Edits to a nanobody directed at a Streptomyces peptidase inhibitor

The target was a Streptomyces protein of peptidase inhibitor family I36, possibly a single domain of it.

Target sequence: MRKSLFATAVAAAATAAVLLPTGPAASSPARPSATCAIDHFCLYENANGTGRRGSYMKGTDDVKRQGLRAARSAWNRTNQYWCVWSQDEYRGTKVIVQPNEGLKNLGGAYRSALPASSIRC

Starting nanobody, numbered sequentially along the chain: EVQLVESGGGLVQTGDSLRLSCAASGSITDIYLMAWFRQAPGKQRELVARVSSDGSTKYADFAKVRFTISRDTAKQTVYLQMSSLRPEDTAVYYCAVIWDALRYWGQGTQVTVSS

This is the structural model for those sequences.
Amino acid sequence: MRKSLFATAVAAAATAAVLLPTGPAASSPARPSATCAIDHFCLYENANGTGRRGSYMKGTDDVKRQGLRAARSAWNRTNQYWCVWSQDEYRGTKVIVQPNEGLKNLGGAYRSALPASSIRC
Amino acid sequence: EVQLVESGGGLVQTGDSLRLSCAASGSITDIYLMAWFRQAPGKQRELVARVSSDGSTKYADFAKVRFTISRDTAKQTVYLQMSSLRPEDTAVYYCAVIWDALRYWGQGTQVTVSS
Repeated sequence: MRKSLFATAVAAAATAAVLLPTGPAASSPARPSATCAIDHFCLYENANGTGRRGSYMKGTDDVKRQGLRAARSAWNRTNQYWCVWSQDEYRGTKVIVQPNEGLKNLGGAYRSALPASSIRC
Repeated sequence: EVQLVESGGGLVQTGDSLRLSCAASGSITDIYLMAWFRQAPGKQRELVARVSSDGSTKYADFAKVRFTISRDTAKQTVYLQMSSLRPEDTAVYYCAVIWDALRYWGQGTQVTVSS
């Protein structure tokens, strides 16, 4: 009866772990460019709350007043509906943003906005 | 619920002045914007001037020098003072307001400027 177990170290196959970055992307939506003050309606020049921000409580006849060429996303932190128009002076096609709706892509370029008590604009 | 009544239109001669008035009625507060539009025969309705609740104004290019918009918030009334009237100013003039993100129109008042 011979039980000789000499443990010769079998080199464990080093599975090369692909180092995946696990940290958040630098452009995460929680960054300051995606912020909006409570009780404000915010419009952003680019999708996903990026680019120049306009911040409104009473609306705007033209987003250019706060330096946006157009708005492509919105964050409604108000208790009101907001109507957003594709042209200045509340003209053209429109999108309704629900009360307290999270960050939303508008599906186009928009130029003016007003609060509303309902979905009717 | 919002009703608009225009007044002050009529027939005038070239060079005359005319003041239009529009009163908004109903149980409304916080009218966001009051405006005048006009529509000449065979043309599209066009902005003449508008005044916002903060008092800021905007004029069409043809109106910047000769026309003045103003509002009396206590009376919920908007005015258009038209000076140095020309035959090309002949149109139906419409009052408009924005309240609660909806646009409301008056029935219009005729202005005719003879040469």

Every structure and effect described here came from a prediction model, and binding was never measured.

(1) The first edit was D100→N in CDR3 of the binder, where the aspartate hydrogen-bonded to the side chain and backbone of target S117. It was expected to hurt greatly, and no reliable pose emerged. Asparagine is similar in size but neutral, which suggested that the site depended on a carboxylate accepting hydrogen bonds.

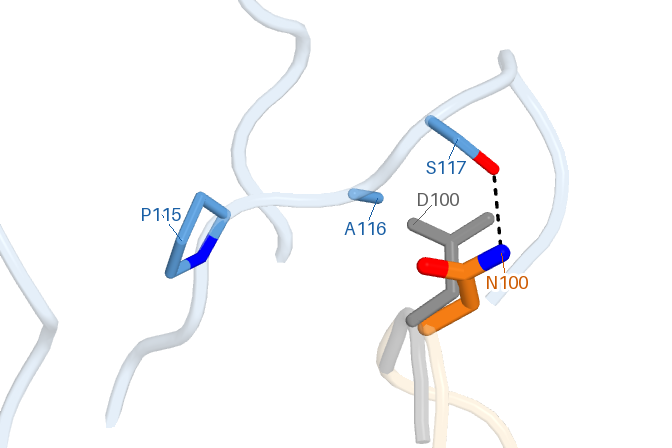
D100→N near target P115, A116 and S117, with the old side chain in gray, the new one in orange and target residues in blue. Each close-up shows one of several predicted models, with close polar atoms joined by dashes; the description keeps to bonds found in a majority of the models.

(2) A101→E and L102→F changed CDR3 residues that lay against target A116 and target R120 and C121, respectively. The pair was expected to hurt severely. The model could not place the binder with confidence. Added charge or bulk may have fitted poorly, but the two edits were not separated.

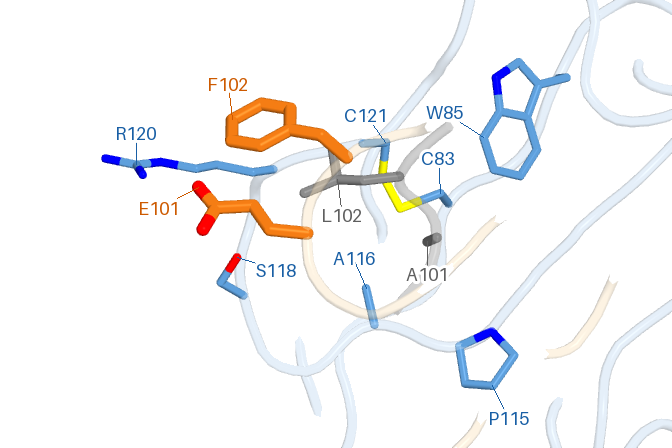
A101→E and L102→F, overlaid on the template's pose, near target A116, R120 and C121.

(3) D30→N in CDR1 and S52→L and S53→D in CDR2 replaced residues without stable target contacts, while L102→R replaced the leucine against target R120 and C121. This set was expected to help, and it became the template. R102 kept the packing despite the nearby positive charge of R120, and the other new residues stayed clear of the target. The contacts did not explain the gain.

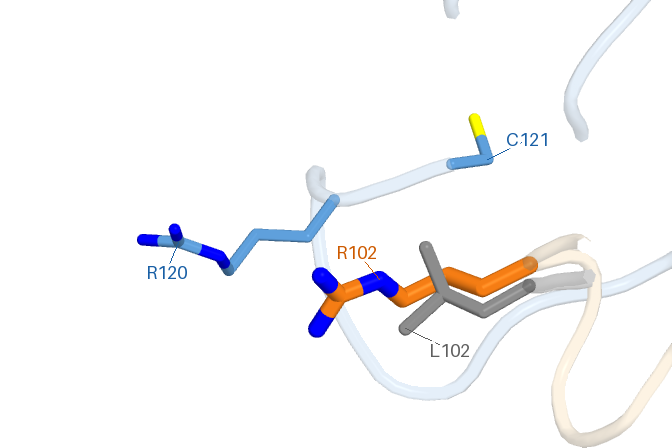
L102→R beside target R120 and C121.

(4) This design combined Y32→S in CDR1 with D100→E, R102→K and R103→Y. Y32 had hydrogen-bonded to target Y90 and packed against Y90 and L114, D100 had held S117, R102 had touched R120 and C121, and R103 had bonded to the E89 backbone. The edits were expected to hurt badly. S32 kept only L114, K102 kept only C121, and Y103 merely grazed the target. E100 lost the backbone bond to S117, perhaps because it was too long. New contacts from binder L52, D54 and S56 to target D61 and R65 did not compensate.

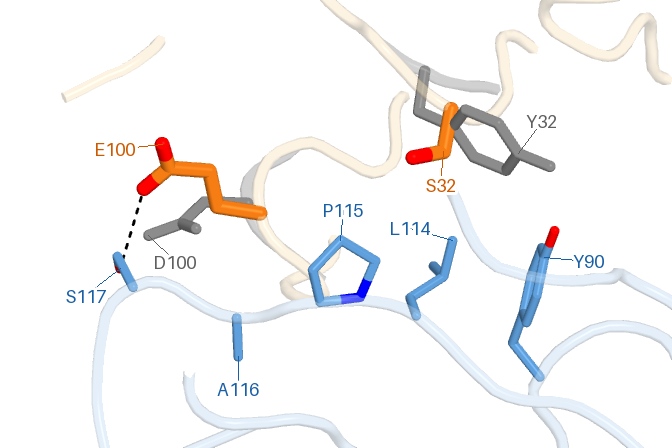
D100→E and Y32→S with target Y90, L114 and S117.

(5) Y32→D, R50→K, I98→R and D100→G were made together. Binder R50, in CDR2, had formed salt bridges with target D61 and E89, while Y32 and I98 had packed on target Y90 and D100 had bonded to S117. The design was expected to hurt heavily and gave no dependable pose. Charges beside the Y90 ring and removal of the carboxylate at 100 were both plausible causes.

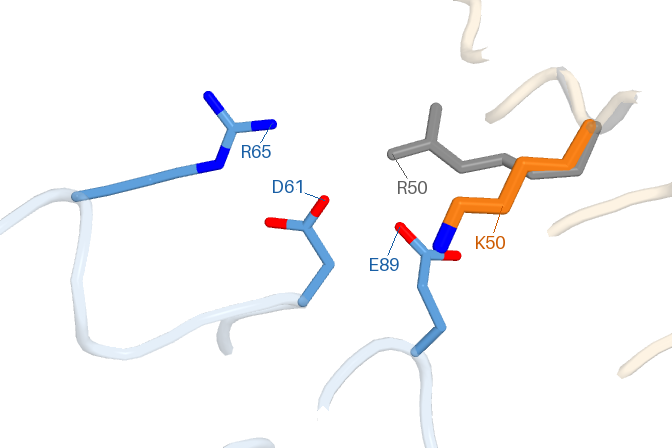
R50→K, overlaid on the template's pose, near target D61, R65 and E89.

(6) R50→N, I98→V, A101→W and R102→Q altered the binder's contacts with target D61 and E89, with Y90, with L114 and A116, and with R120 and C121, respectively. They were expected to hurt. The binder shifted, and its residues 32, 33 and 98 all left Y90. N50 made hydrogen bonds in place of salt bridges, V98 met L114, W101 lay against target K58 and P115, and Q102 lost contact. The bulky tryptophan may have driven the shift.

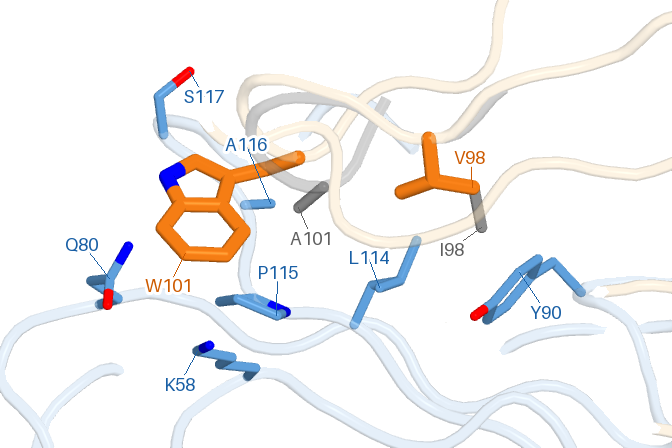
A101→W and I98→V, with the template overlaid on the new pose, near target K58, Y90, L114 and P115.

(7) The edits were L33→G, R50→Y, K58→Y and R102→K. Binder L33, in CDR1, had rested on target Y90, and R102 on R120 and C121. Binder K58, in CDR2, had paired with target D61, D88 and E89, an acidic patch it shared with R50. The combination was expected to hurt greatly, and the pose became uncertain. Removing both positive charges from that patch probably contributed.

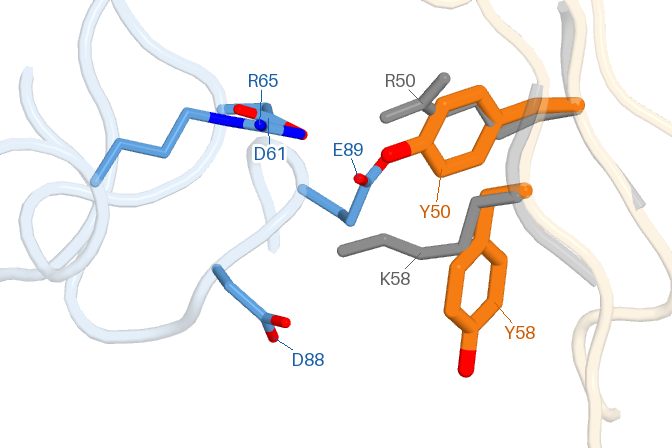
R50→Y and K58→Y, overlaid on the template's pose, near target D61, D88 and E89.

(8) K58→E reversed the charge of the binder lysine at the acidic patch, and I98→L reshaped a side chain touching target Y90. These edits were expected to hurt severely. No trustworthy pose was found. Repulsion between the glutamate and the target's carboxylates was the likelier cause, although I98→L was not tested alone.

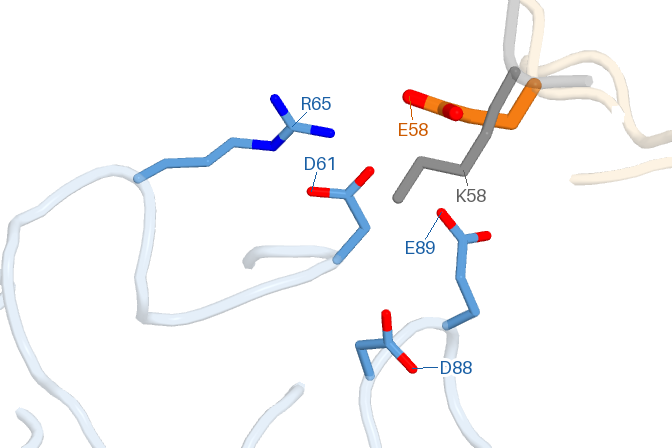
K58→E near target D61, D88 and E89.

(9) D100→H and A101→W enlarged the binder residues that bonded to target S117 and packed against L114 and A116. The pair was expected to hurt by a wide margin, and the binder's placement was left unresolved. Loss of the carboxylate could have been enough, as in design 1, and two rings may also have crowded the site.

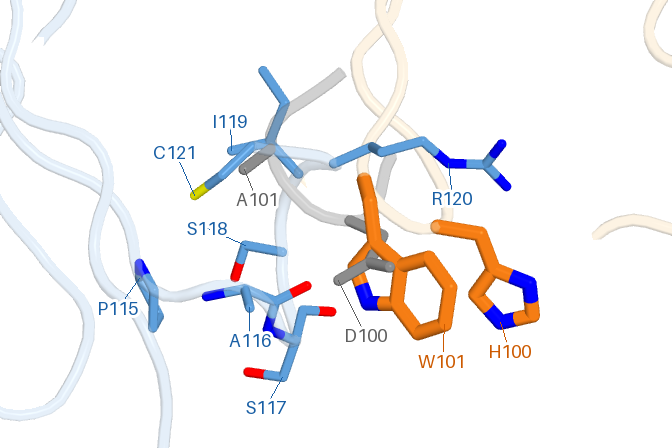
A101→W and D100→H near target P115, A116, S117 and R120.

(10) Y32→R and L33→R replaced binder residues on target Y90, K58→M replaced the lysine at the acidic patch, and R102→W replaced the arginine against R120 and C121. Together they were expected to hurt badly. Much of the interface survived: R32 bonded to Y90, R33 packed on it and paired with E89, and W102 kept the old packing. M58, however, only brushed E89, so its lost salt bridges were a possible cause.

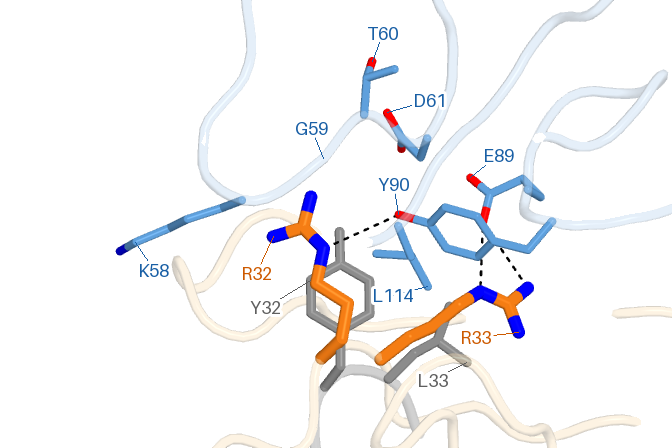
Y32→R and L33→R near target E89, Y90 and L114.

(11) K58→Y was tested alone, replacing the binder lysine that paired with target D61, D88 and E89. It was expected to hurt. The tyrosine made no lasting contact. Together with the glutamate and methionine designs, this suggested that the patch favored a positive charge here.

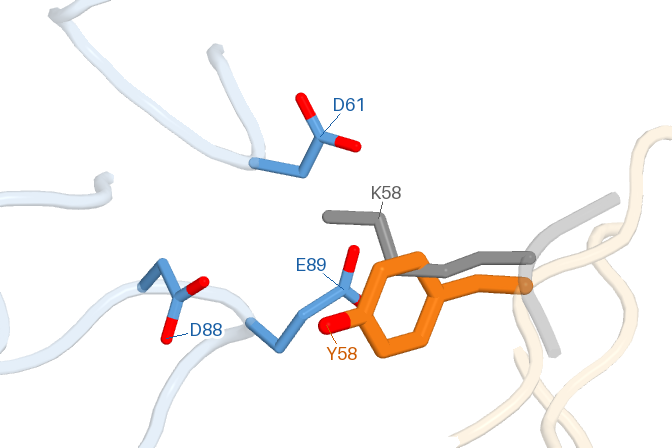
K58→Y near target D61, D88 and E89.

(12) W99→R changed a CDR3 tryptophan that had no stable contact with the target. The edit was expected to help and was carried into the template. The arginine made no stable contact either, so any benefit was presumably indirect, perhaps through loop shape or overall charge.

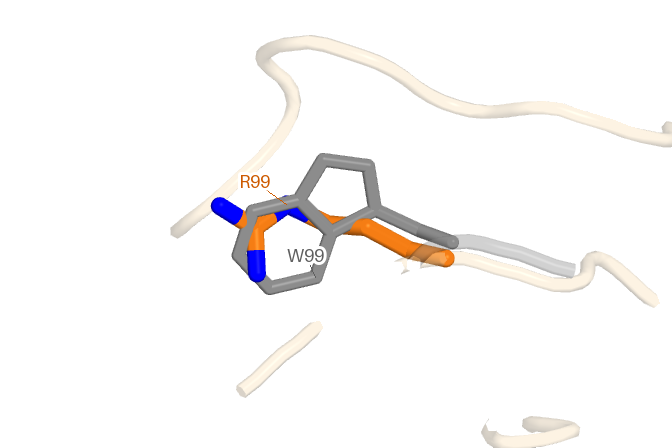
W99→R, with no target residue near enough to be drawn.

(13) This design carried Y32→W, R50→P, K58→R and R102→H. Y32 had touched target Y90 and L114, R50 had paired with D61 and E89, binder K58 now paired with D88 and E89, and R102 had lain against R120 and C121. The set was expected to hurt heavily, and the model settled on no reliable pose. Proline removed the charge at 50 and may have distorted the backbone, though the other edits could have contributed.

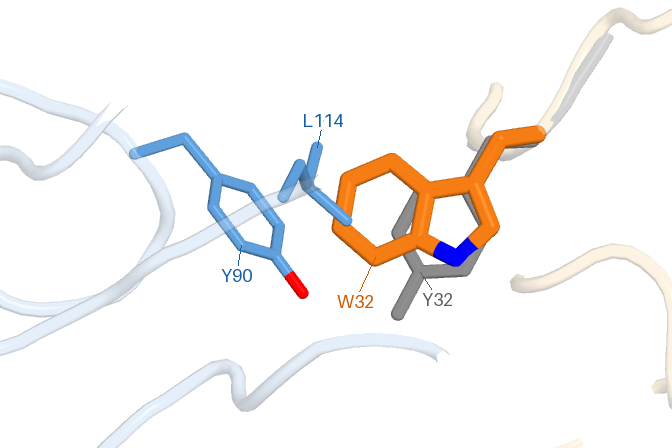
Y32→W, overlaid on the template's pose, beside target Y90 and L114.

(14) L33→G and I98→V trimmed binder side chains on target Y90, R50→K shortened the partner of D61 and E89, and D100→Y replaced the partner of S117. The edits were expected to hurt greatly. The pose was again uncertain, probably because several contact sites were disturbed at once.

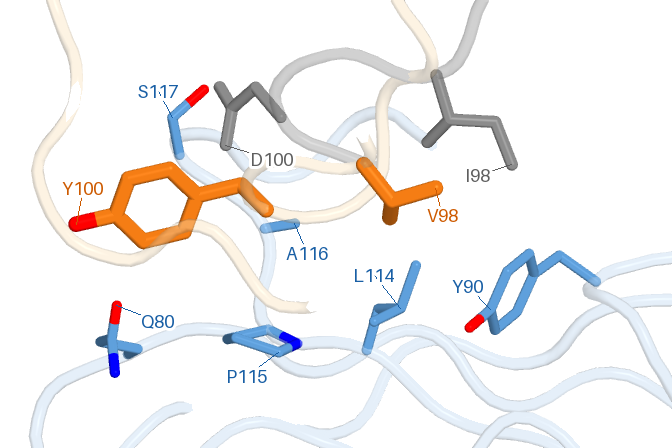
D100→Y and I98→V near target Y90, L114 and S117.

(15) D100→A alone removed the binder carboxylate that bonded to target S117. This edit was expected to hurt severely. The alanine only skimmed target P115, A116, S117 and R120. Since alanine adds no bulk, the missing hydrogen bonds were the most likely explanation.

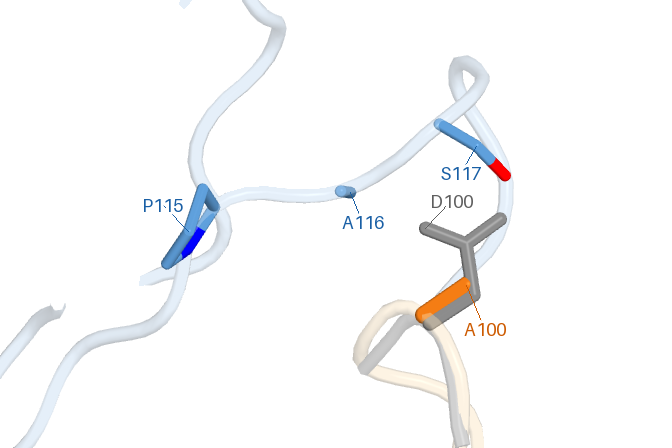
D100→A near target P115, A116 and S117.

(16) L33→F put an aromatic ring in place of the binder leucine on target Y90. It was expected to hurt. The phenylalanine still packed on Y90, so the contacts offered no clear reason, although leucine may have matched the space better.

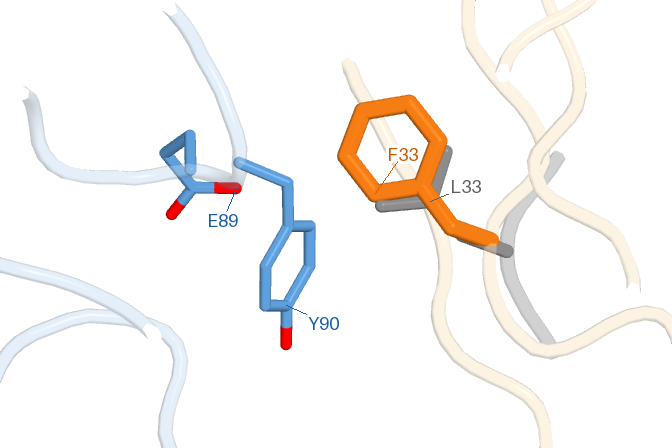
L33→F beside target E89 and Y90.

(17) L52→S and R102→L restored two starting residues. Binder L52 had made no stable contact, whereas R102 had packed against target R120 and C121. The double reversion was expected to hurt. L102 kept the packing without the like-charge pairing, S52 stayed out of contact, and binder E1 gained a salt bridge to R120. These changes did not account for the decline.

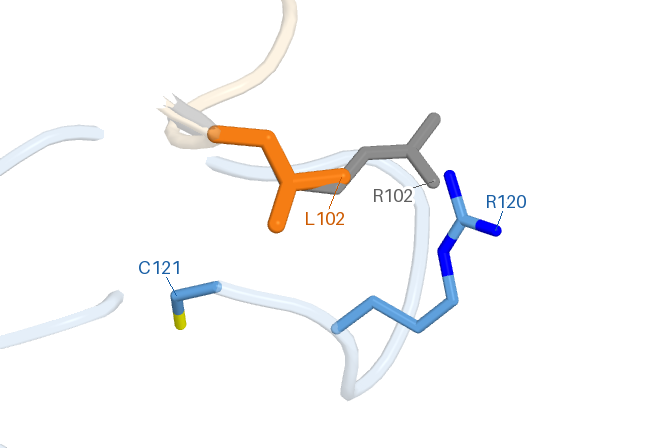
R102→L beside target R120 and C121.

(18) R50→M alone replaced the binder arginine that paired with target D61 and E89 and lay near target R65. It was expected to hurt badly. The methionine made no steady contact, and binder K58 also lost its salt bridge to D88. The arginine's attraction to the acidic patch apparently outweighed any repulsion from R65.

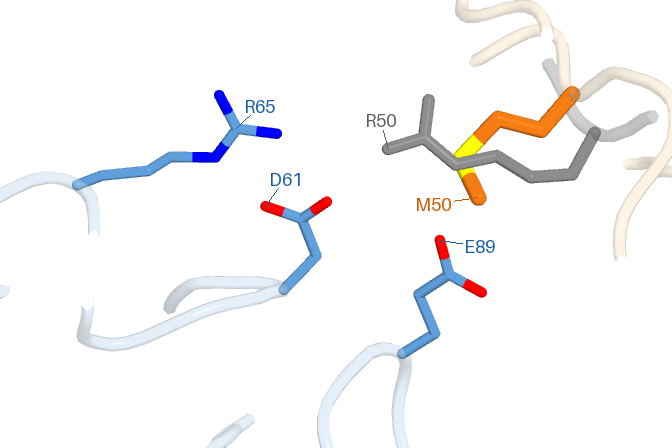
R50→M near target D61, R65 and E89.

(19) Y32→A removed the binder ring that touched target Y90 and L114, and R102→L replaced the arginine against R120 and C121. The pair was expected to help and became the template. A32 kept only L114, and L102 kept its packing. Binder K58 lost its bridge to D88, but L52 now packed on target D61, D54 formed a salt bridge with R65, and S56 hydrogen-bonded to R65. The same CDR2 contacts had appeared with S32 in design 4, so a small residue at 32 may have let that loop approach, this time with D100 intact. Neither edit was tested alone on this template.

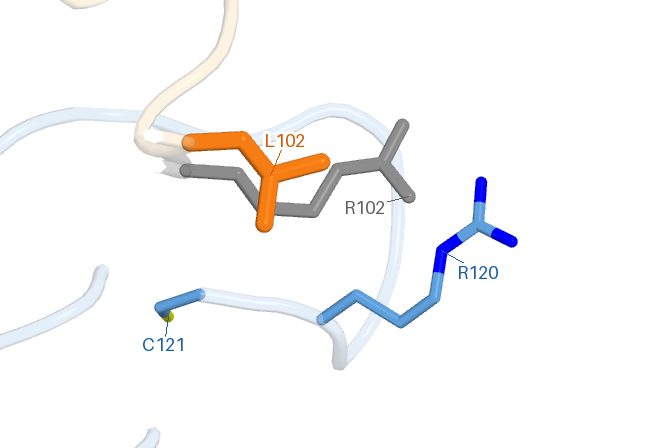
R102→L with target R120 and C121.

Design 19 was the best overall, with a confidently modelled interface, and was predicted to be far better than the start. It carried D30→N, Y32→A, S52→L, S53→D and W99→R, with position 102 back at leucine.

Final sequence: EVQLVESGGGLVQTGDSLRLSCAASGSITNIALMAWFRQAPGKQRELVARVLDDGSTKYADFAKVRFTISRDTAKQTVYLQMSSLRPEDTAVYYCAVIRDALRYWGQGTQVTVSS

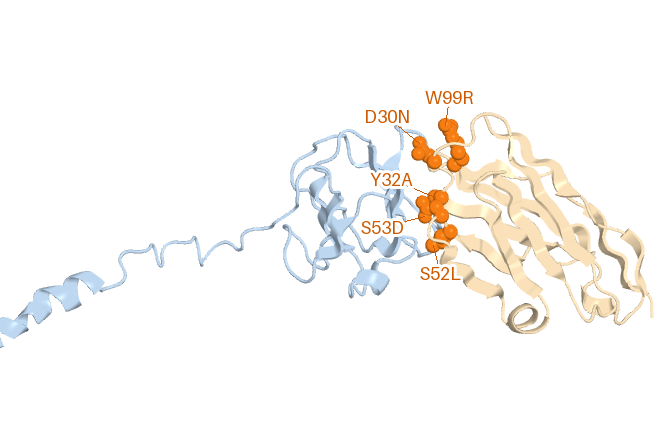
The final complex, with the target in pale blue, the binder in pale orange and side chains that differ from the start as orange spheres.

The predictions favored two polar anchors on the binder: aspartate at 100, bonded to the target's S117 loop, and arginine at 50, paired with target D61 and E89. Every design that replaced either was expected to hurt, and single edits confirmed the sensitivity of both positions within the model. Lysine was also preferred at binder position 58, facing the acidic patch, although it held no steady contact in the final model.

Around these anchors, the favored side chains were mostly nonpolar and modest in size: L33 and I98 on target Y90, A32 on L114, A101 on C83, and L102 against R120 and C121, where arginine was also tolerated. In CDR2, L52 packed on target D61, while the acidic D54 and polar S56 suited the positive charge of target R65. Arginine was favored over tryptophan at 99 without a visible contact.

The predictions argued against neutralizing or lengthening D100, removing positive charge from binder positions 50 and 58, and placing phenylalanine at 33. Large or charged residues at 101 also appeared unfavorable, though they were only tried alongside other edits.